Researcher: The target is deoxynucleoside kinase from Capnocytophaga, possibly just one domain of it: MEEFVKLVEHILYMENFNTAITPDLKQKFIELNRTYGNNVPDKYKADVNRLYNSFRDKQSVEVDSNAYAVS

The starting binder is an antibody Fv: VH: QVQLVQSGAEVKETGESLNISCKVSGNISGDFLISWVRQMPGNGLEWMGRIQIDKSDTNYRPSFQGHVTISADKSTSTAYLQWRSLKASDTAMYYCARMMHGISTWDIDSDGFDIWGQGTMVTVSS VL: EIVMTQSPLTLPVTPGAPASISCRSSQSLLFGLHLTLLDWYLQKPGQSPQLLIYLASNRFSGVPDRFSGSGSGTDFTLKISRVEAEDVGVYYCMQSGQITDFGQGTRLEIK

In silico complex, binder last:
């Protein structure tokens, strides 16, 4: 949980500078969101939902599937 | 390995224009968030503003807004600091620096101003 | 803008002795719950500044372990456990929000 909140905070910080979020960070967010997304502090719930929708809309689904399948 | 290479020293007169440059070199692509930092003779560091090179998105310290212009050419990965009309108080060393923000707190190797240019001395005589 | 106040402004140190530099911000540097937006830089004589510590307590790559950063909220400290001759220069704390602010600098001198 704390790791996910730190990741969310880092992404929000990067957005303040209009800094592009790398595919690796997007993928890490999606992975941790599956486990922790519903239990984040209330102050971050809207941000987490917005980030999830933004990252999924950019067609990152193939990377998710391959990340799980390749081991 | 990314390097910031600045243009050479300038000796100018009050009222002249000036454009100094900061070229990002190396074999790295991606977003470059470049800041300009002034150091007046015998004084500390003073952040002037920054630019996101790819997006030409700028932010200024209010005291510098309107006095200088920060711009970029993304095709050459070069940031610029420009004066329309120099003042004697513009005599200073000018650094460019790359800032890496928003790296994960468990894996941070390059947050903050991790790469600095060599500096450009600007001398403005009346 | 955040006022960053360093003390002392000049710090004479005997070689091998410890050194401690204080930085105080006019506002909390905590972003969210966990990120402390405070860096430390060293400018050696005739050189560009170099990053020492980021996010209050993380040593930048290649920085000797005799350097450490600590603090939270508005009060921060840089410590050098054993000062060496190459540590001479001016130390700056810095915060990075929408506007970036440096402290006024602490000149470390060997006496």
């Amino acid at each position: 949980m704390e790791e996910f909140v730190k990741l969310v905070e880092h992404i929000l910080y990067m957005e303040n500078f209009n800094t592009a979020i790398t595919p690796d960070l997007k993928q890490k967010f999606i992975e941790l969101n599956r486990t922790y997304g519903n239990n984040v502090p209330d102050k971050y719930k809207a941000d987490v939902n917005r980030l999830y929708n933004s990252f999924r809309d950019k067609q990152s689904v193939e990377v998710d599937s391959n990340a799980y399948a390749v081991s | 390995q990314v390097q910031l290479v600045q243009s050479g020293a300038e000796v100018k007169e009050t009222g002249e224009s000036l454009n100094i440059s900061c070229k990002v070199s190396g074999n790295i692509s991606g977003d470059f968030l470049i800041s300009w930092v002034r150091q007046m003779p015998g004084n500390g560091l003073e952040w002037m503003g920054r630019i996101q090179i790819d997006k030409s998105d700028t932010n200024y310290r209010p005291s510098f807004q309107g006095h200088v212009t920060i711009s970029a050419d993304k095709s050459t990965s070069t940031a610029y600091l420009q004066w329309r009309s120099l003042k004697a108080s513009d005599t200073a060393m000018y650094y460019c620096a790359r800032m890496m923000h928003g790296i994960s707190t468990w894996d941070i190797d390059s947050d903050g101003f991790d790469i600095w240019g060599q500096g450009t001395m600007v001398t403005v005589s009346s | 803008e955040i006022v960053m106040t360093q003390s002392p402004l000049t710090l004479p140190v005997t070689p091998g002795a410890p050194a401690s530099i204080s930085c105080r911000s006019s506002q909390s540097l905590l972003f969210g719950l966990h990120l402390t937006l405070l860096d430390w830089y060293l400018q050696k004589p005739g050189q560009s500044p170099q990053l020492l510590i980021y996010l209050a307590s993380n040593r930048f790559s290649g920085v000797p372990d005799r350097f450490s950063g600590s603090g939270s909220g508005t009060d921060f400290t840089l410590k050098i456990s054993r000062v060496e001759a190459e540590d001479v220069g001016v130390y700056y704390c810095m915060q990075s929000g929408q506007i970036t602010d440096f402290g006024q600098g602490t000149r470390l001198e060997i006496k």

How does it sit on the target?

Modeller: Mainly against a helical stretch. I number each chain sequentially and mark binder residues VH or VL; unmarked residues are the target's. In CDR-L1, VL F31, VL L33, VL H34 and VL L35 surround E9, while VL L37 lies against Y13, which also hydrogen-bonds to VL S96. VH L33, VH R50 and VH H101 gather around F17, and VH W106 reaches E3, L7 and K28. Every structure and outcome here reflects a computed view of the interface, not a laboratory measurement.

Researcher: With that as the reference, what does the first step, VH H101→F/D109→S, do?

Modeller: It is predicted to be helpful and becomes the reference. In CDR-H3, VH F101 keeps histidine's contacts with Y13 and F17 and adds M14 and T19. VH 109 has no steady contact either way. A nonpolar ring plausibly suits this largely hydrophobic patch, though the two mutations aren't separated.

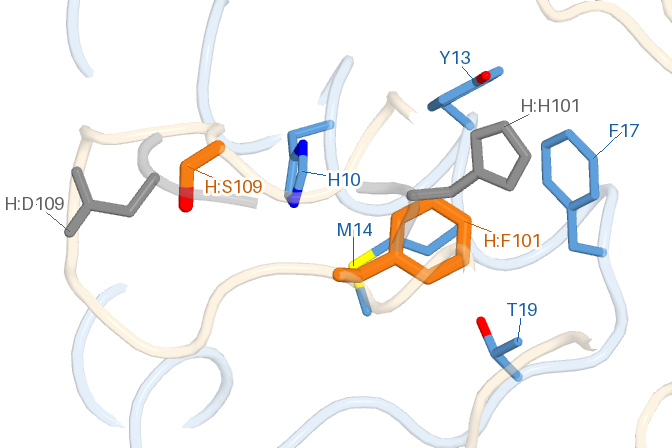
VH H101→F/D109→S near target Y13, M14, F17 and T19, with old side chains gray, new ones orange and target residues blue. Each close-up shows one of several predicted models, with close polar atoms joined by dashes; some don't hold up in repeat predictions, and the text doesn't count them.

Researcher: What about VH F101→G/S110→A?

Modeller: The modelled interaction gets weaker, so the reference stays. Glycine gives up the ring's packing and only grazes M14, and VH D31 loses its contact with T19. VH A110 brushes H10 and Y13, where serine had no lasting contact. Losing the ring is the likelier cause.

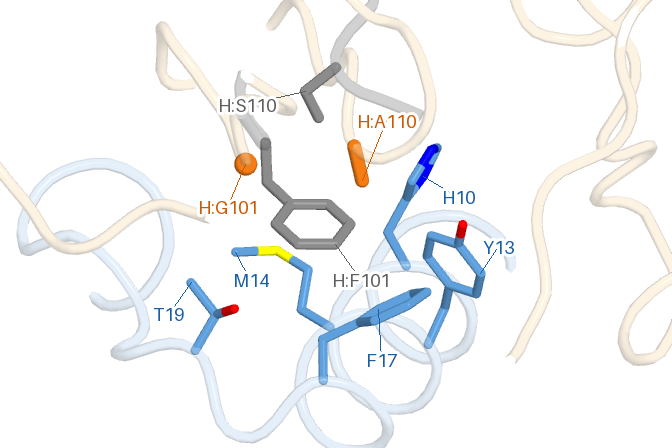
VH F101→G/S110→A with target H10, Y13, M14, F17 and T19.

Researcher: And VH W106→F with VL L37→P?

Modeller: That pair is predicted to be very harmful and is dropped. In the reference, the tryptophan hydrogen-bonds to E3 and rests against E3, L7 and K28, while the leucine meets Y13. The variant can't be placed reliably. Phenylalanine lacks the hydrogen-bond donor and proline may distort CDR-L1, so either could contribute.

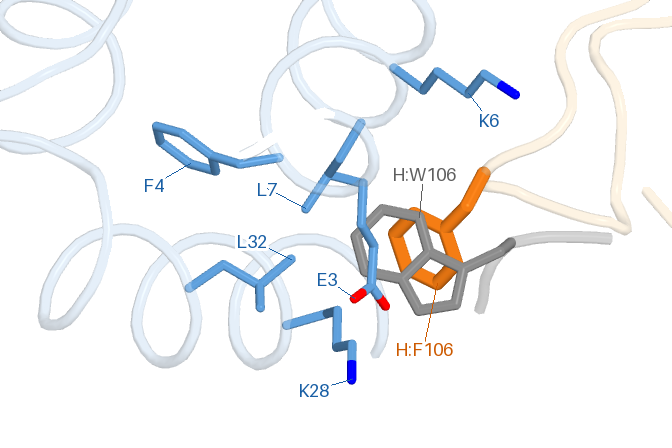
VH W106→F with target E3, L7 and K28.

Researcher: How does VH I108→S fare?

Modeller: The modelled interaction gets stronger, making this the reference. Isoleucine touches H10, whereas serine makes no steady contact; elsewhere, VH I103 gains packing against L25. A small polar residue may let CDR-H3 settle differently, but the local contacts don't explain the gain.

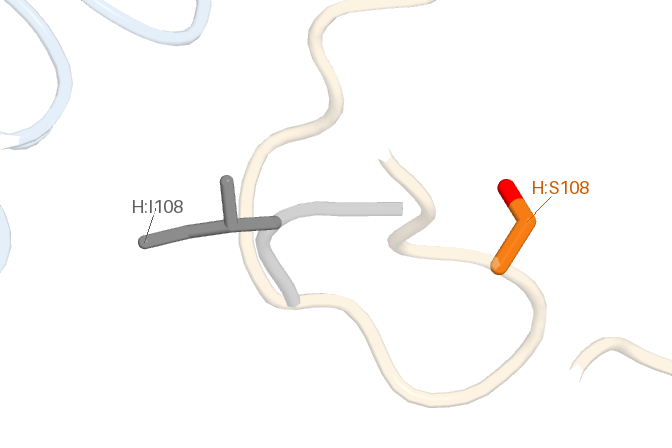
VH I108→S, with the old binder laid onto the new pose and no target residue close enough to draw.

Researcher: What happens with VL H34→Q/L35→K?

Modeller: The modelled interaction gets much weaker, and neither is kept. VL H34 lies along E2, V5, K6 and E9, VL L35 against E9, H10 and Y13, and both hydrogen-bond to E9 through their backbones. No dependable arrangement emerges for the variant. Flexible polar side chains may fail to preserve that fit, even with lysine's charge near a glutamate.

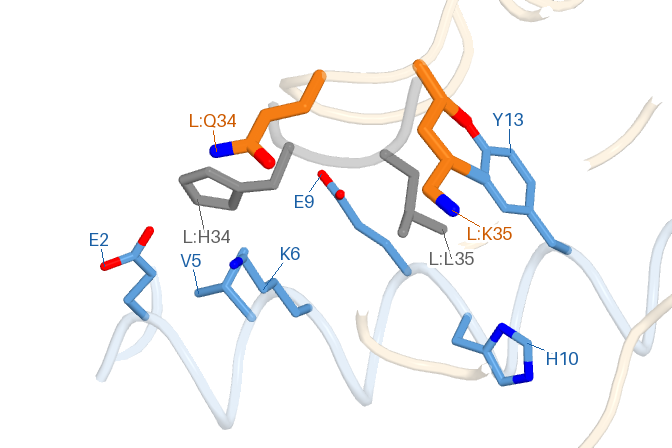
VL H34→Q/L35→K with target E2, V5, K6, E9, H10 and Y13.

Researcher: And VH R50→Y/K55→L/F101→N with VL L37→I?

Modeller: This step is predicted to be strongly harmful, so the reference holds. It alters VH R50 against F17, VH K55's hydrogen bonds to N18, the VH F101 ring and VL L37 against Y13. The new contacts are uncertain. Lost hydrogen bonding and hydrophobic packing are both plausible causes.

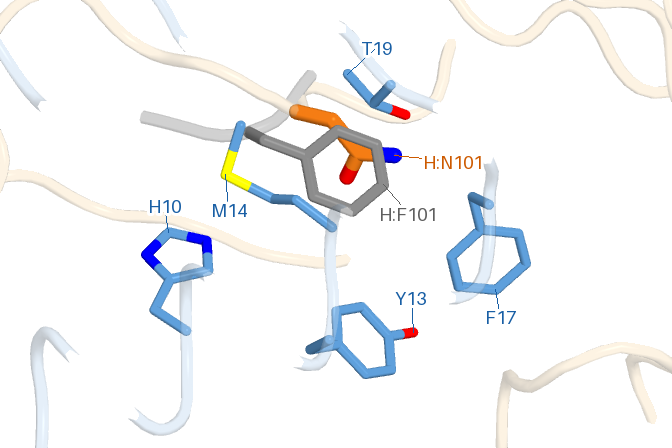
VH F101→N with target Y13, M14, F17 and T19.

Researcher: What does VH I103→F do alone?

Modeller: It is predicted to be harmless, with no clear gain, and isn't adopted at this step. The ring keeps isoleucine's contact with L25 and adds L7 and H10. VH Q52 also gains a hydrogen bond to the F17 backbone, and VH W106 gains packing against E3. Extra contacts need not mean a stronger predicted interaction.

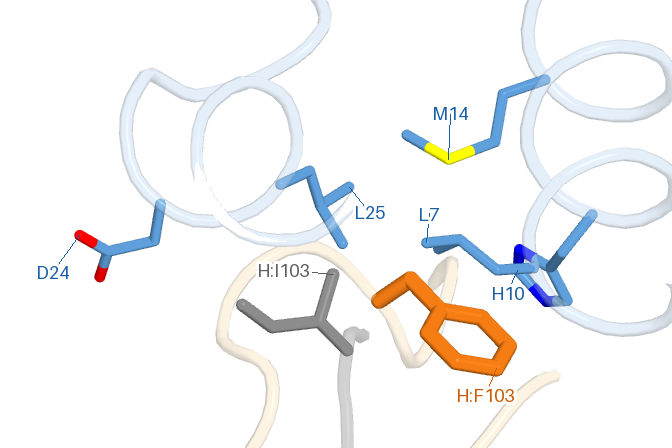
VH I103→F with target L7, H10 and L25.

Researcher: How about VH Q52→L with VL F31→K?

Modeller: A much weaker modelled interaction results, and the pair is discarded. VH Q52 hydrogen-bonds to the N18 backbone, and VL F31 covers E9, L12 and Y13. The variant's placement is unresolved, but leucine's side chain can't make that bond, and lysine probably suits L12 and Y13 less than a ring does.

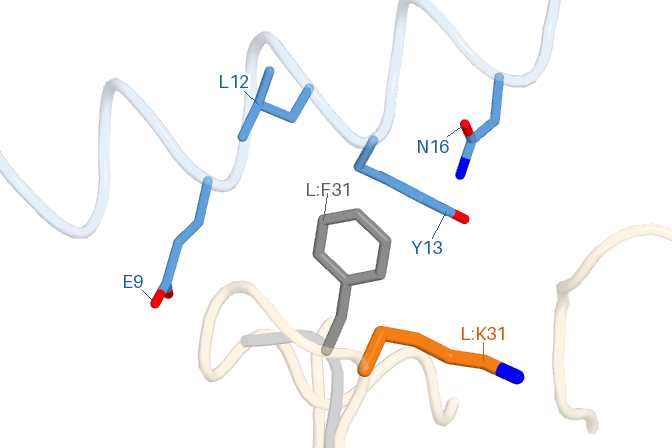
VL F31→K, laid onto the earlier design's pose, with target E9, L12, Y13 and N16.

Researcher: And VH G102→D with VL L33→I/L35→G?

Modeller: Together they are predicted to be very harmful, leaving the reference unchanged. There, the VH G102 backbone hydrogen-bonds to H10, and both leucine backbones to E9. VL L33 also touches Y44, and VL L35 meets E9, H10 and Y13. Without a trustworthy new structure, I can only suggest crowding in CDR-H3 or a loosened CDR-L1.

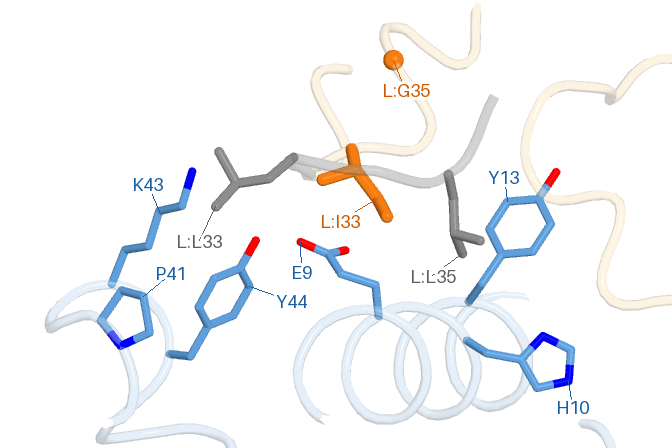
VL L33→I/L35→G with target E9, H10, Y13 and Y44.

Researcher: What comes of VH Q52→N/I103→F/T105→D with VL L33→Y?

Modeller: The combination is predicted to be helpful, and all four carry forward. VL Y33 keeps the backbone bond to E9 and extends its packing from Y44 to P41 and K43. VH F103 reaches K6, L7 and H10 as well as L25. VH N52 preserves the bond to the N18 backbone, VH 105 has no steady contact before or after, and VH K55 loses a hydrogen bond to N18. The broader rings may help, but VH I103→F alone is neutral, so the gain seems to need at least one of its partners.

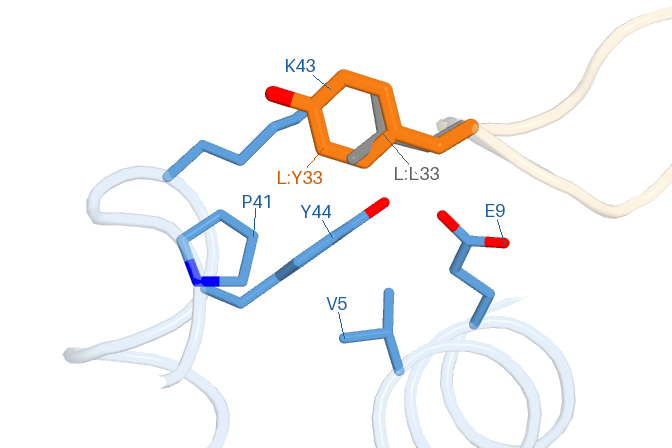
VL L33→Y with target E9, P41, K43 and Y44.

Researcher: On the other chain, what about VH L33→R?

Modeller: The modelled interaction gets weaker, so leucine stays. This CDR-H1 position trades its packing against F17 for contact and a hydrogen bond with T19. That suggests nonpolar cover for F17 is worth more than the new polar bond.

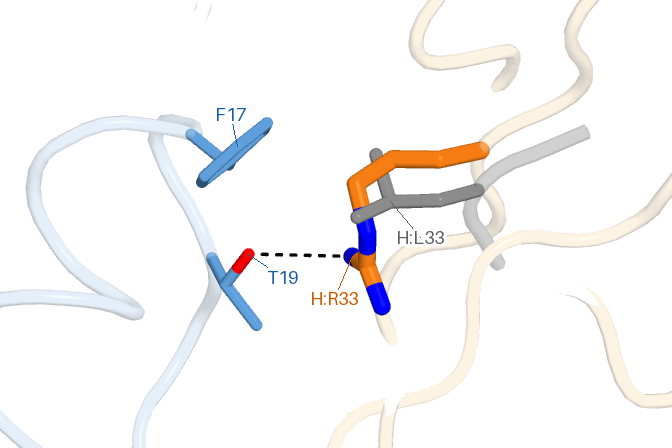
VH L33→R with target F17 and T19.

Researcher: And VH D31→F/F103→E with VL Y33→L/L37→K?

Modeller: That set is predicted to be severely harmful and is left behind. In the reference, VH D31 meets T19 and A20, VH F103 spans K6, L7, H10 and L25, VL Y33 covers P41, K43 and Y44, and VL L37 touches Y13. Where the variant sits is unclear. Leucine at VL 33 merely restores the starting residue, so I suspect the new charges at packing positions more.

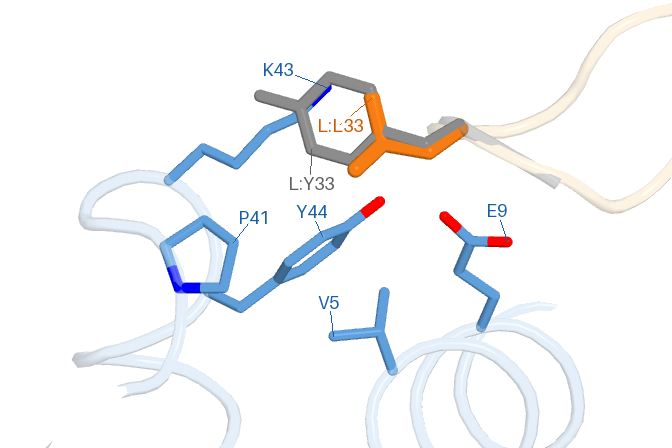
VL Y33→L with target E9, P41, K43 and Y44.

Researcher: How does VH L33→V/D111→I with VL I99→G turn out?

Modeller: The modelled interaction gets stronger, and this becomes the reference. VH V33 still meets F17. VH I111 gives up aspartate's hydrogen bond to H10 but lies against both H10 and Y13, while VL 99 has no lasting contact in either form. Hydrogen bonds appear from VH R50 to the N16 backbone, VH N52 to the F17 backbone and VH S109 to H10. Meanwhile, VL L35 loses H10 and Y13, and VL Q98 loses its bond to N16. VH seems to take over some of VL's contacts, with no single mutation clearly responsible.

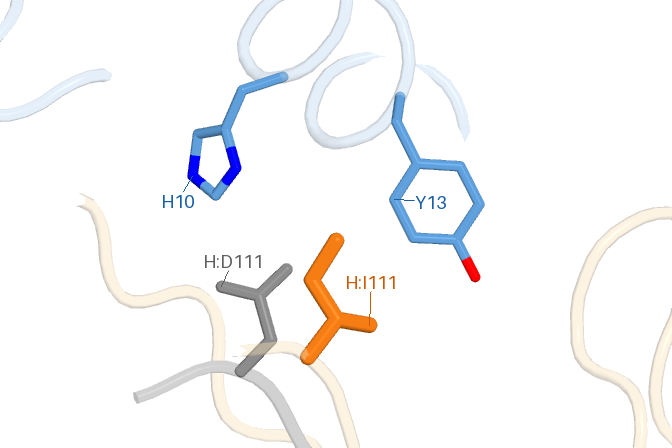
VH D111→I with target H10 and Y13.

Researcher: What about VH S29→Y/M99→F?

Modeller: The modelled interaction is about the same, so neither is adopted. Tyrosine touches T22 and hydrogen-bonds to D24, where serine had no steady partner, and phenylalanine adds Y13 to methionine's contact with F17. The contacts don't explain why this brings no gain.

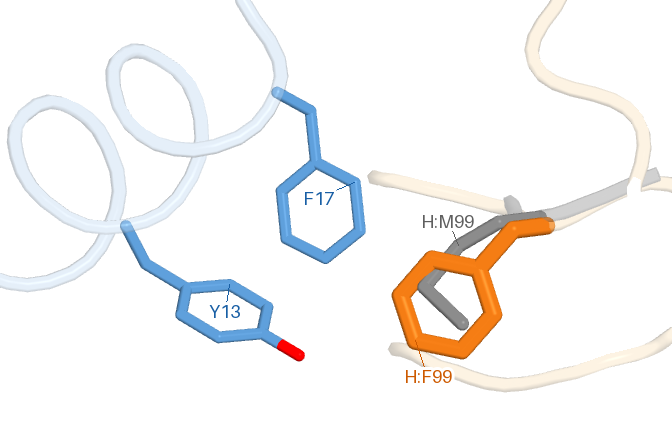
VH M99→F with target Y13 and F17.

Researcher: And VH G102→R/F103→K/S109→A with VL L37→T?

Modeller: Here the modelled interaction gets far weaker, and the reference stands. The mutations replace a glycine grazing H10, a ring spanning K6, L7, H10, L25 and K28, a serine hydrogen-bonded to H10 and a leucine against Y13. The variant has no reliable fit. Lost packing and added positive charge near K6 and K28 could both matter.

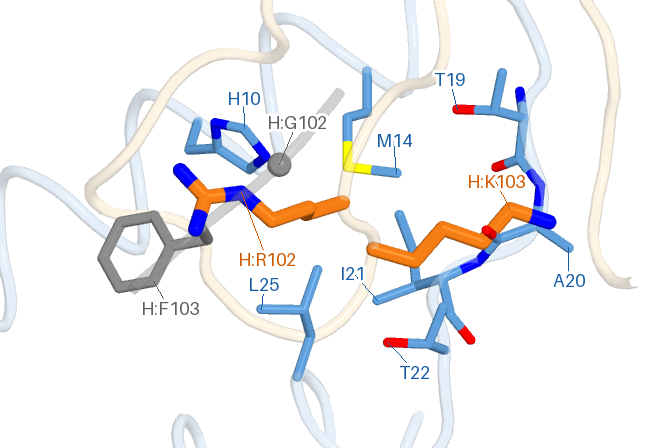
VH G102→R/F103→K, laid onto the earlier design's pose, with target H10, M14, T19 and L25.

Researcher: What does VH S29→Y/M100→N/G102→E do?

Modeller: It is predicted to be harmful and isn't kept. VH 29 and VH 100 have no steady contact before or after, and glutamate, like glycine, only skims H10. VH F101 even gains a backbone hydrogen bond to H10. The contacts don't account for the loss; CDR-H3 may depend on glycine's flexibility or methionine's internal packing.

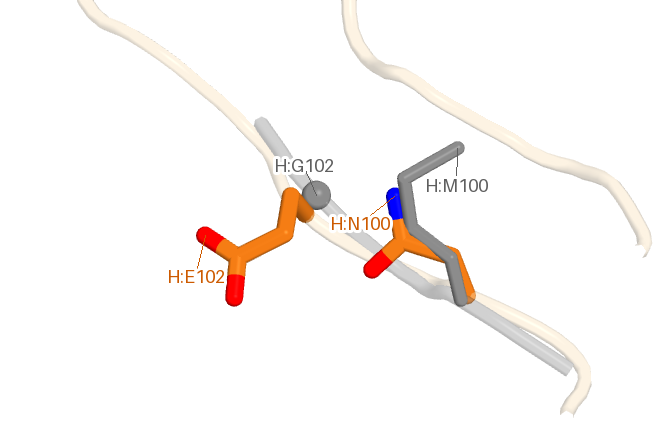
VH M100→N/G102→E, with no target residue close enough to draw.

Researcher: Which design is best overall?

Modeller: The one carrying VH L33→V/Q52→N/H101→F/I103→F/T105→D/I108→S/D109→S/D111→I and VL L33→Y/I99→G. Its interface is confidently predicted, and its modelled interaction is much stronger than the starting design's.

Its sequence is: VH: QVQLVQSGAEVKETGESLNISCKVSGNISGDFVISWVRQMPGNGLEWMGRINIDKSDTNYRPSFQGHVTISADKSTSTAYLQWRSLKASDTAMYYCARMMFGFSDWDSSSIGFDIWGQGTMVTVSS VL: EIVMTQSPLTLPVTPGAPASISCRSSQSLLFGYHLTLLDWYLQKPGQSPQLLIYLASNRFSGVPDRFSGSGSGTDFTLKISRVEAEDVGVYYCMQSGQGTDFGQGTRLEIK

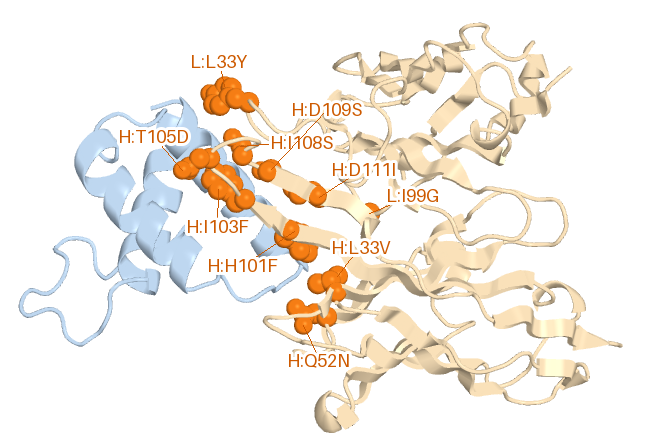
The whole final complex, with the target pale blue, the binder pale orange and side chains that differ from the start as orange spheres.

Researcher: So what does this target want from a binder?

Modeller: The predictions favor nonpolar cover around Y13, M14 and F17: phenylalanine at VH 101, supported by aliphatic residues at VH 33, VH 111 and VL 37. VH 103 suits a hydrophobic side chain facing L25. In CDR-L1, they favor keeping VL F31, VL H34 and VL L35 around E9, with tyrosine at VL 33 reaching P41, K43 and Y44.

Polar contacts border that packing. In the best model, VH D31, VH R50, VH N52 and VH K55 hydrogen-bond to the backbone between N16 and A20, VH S109 to H10 and VL S96 to Y13. VH D105 forms a salt bridge with K28, though it also sits near the like-charged E3. Serine is favored over isoleucine at VH 108.

The predictions argue against arginine at VH 33. They also disfavor removing the VH 101 ring, putting charge at VH 102, VH 103, VL 31 or VL 35, and replacing VL L37, though those cautions all rest on steps that combine several mutations.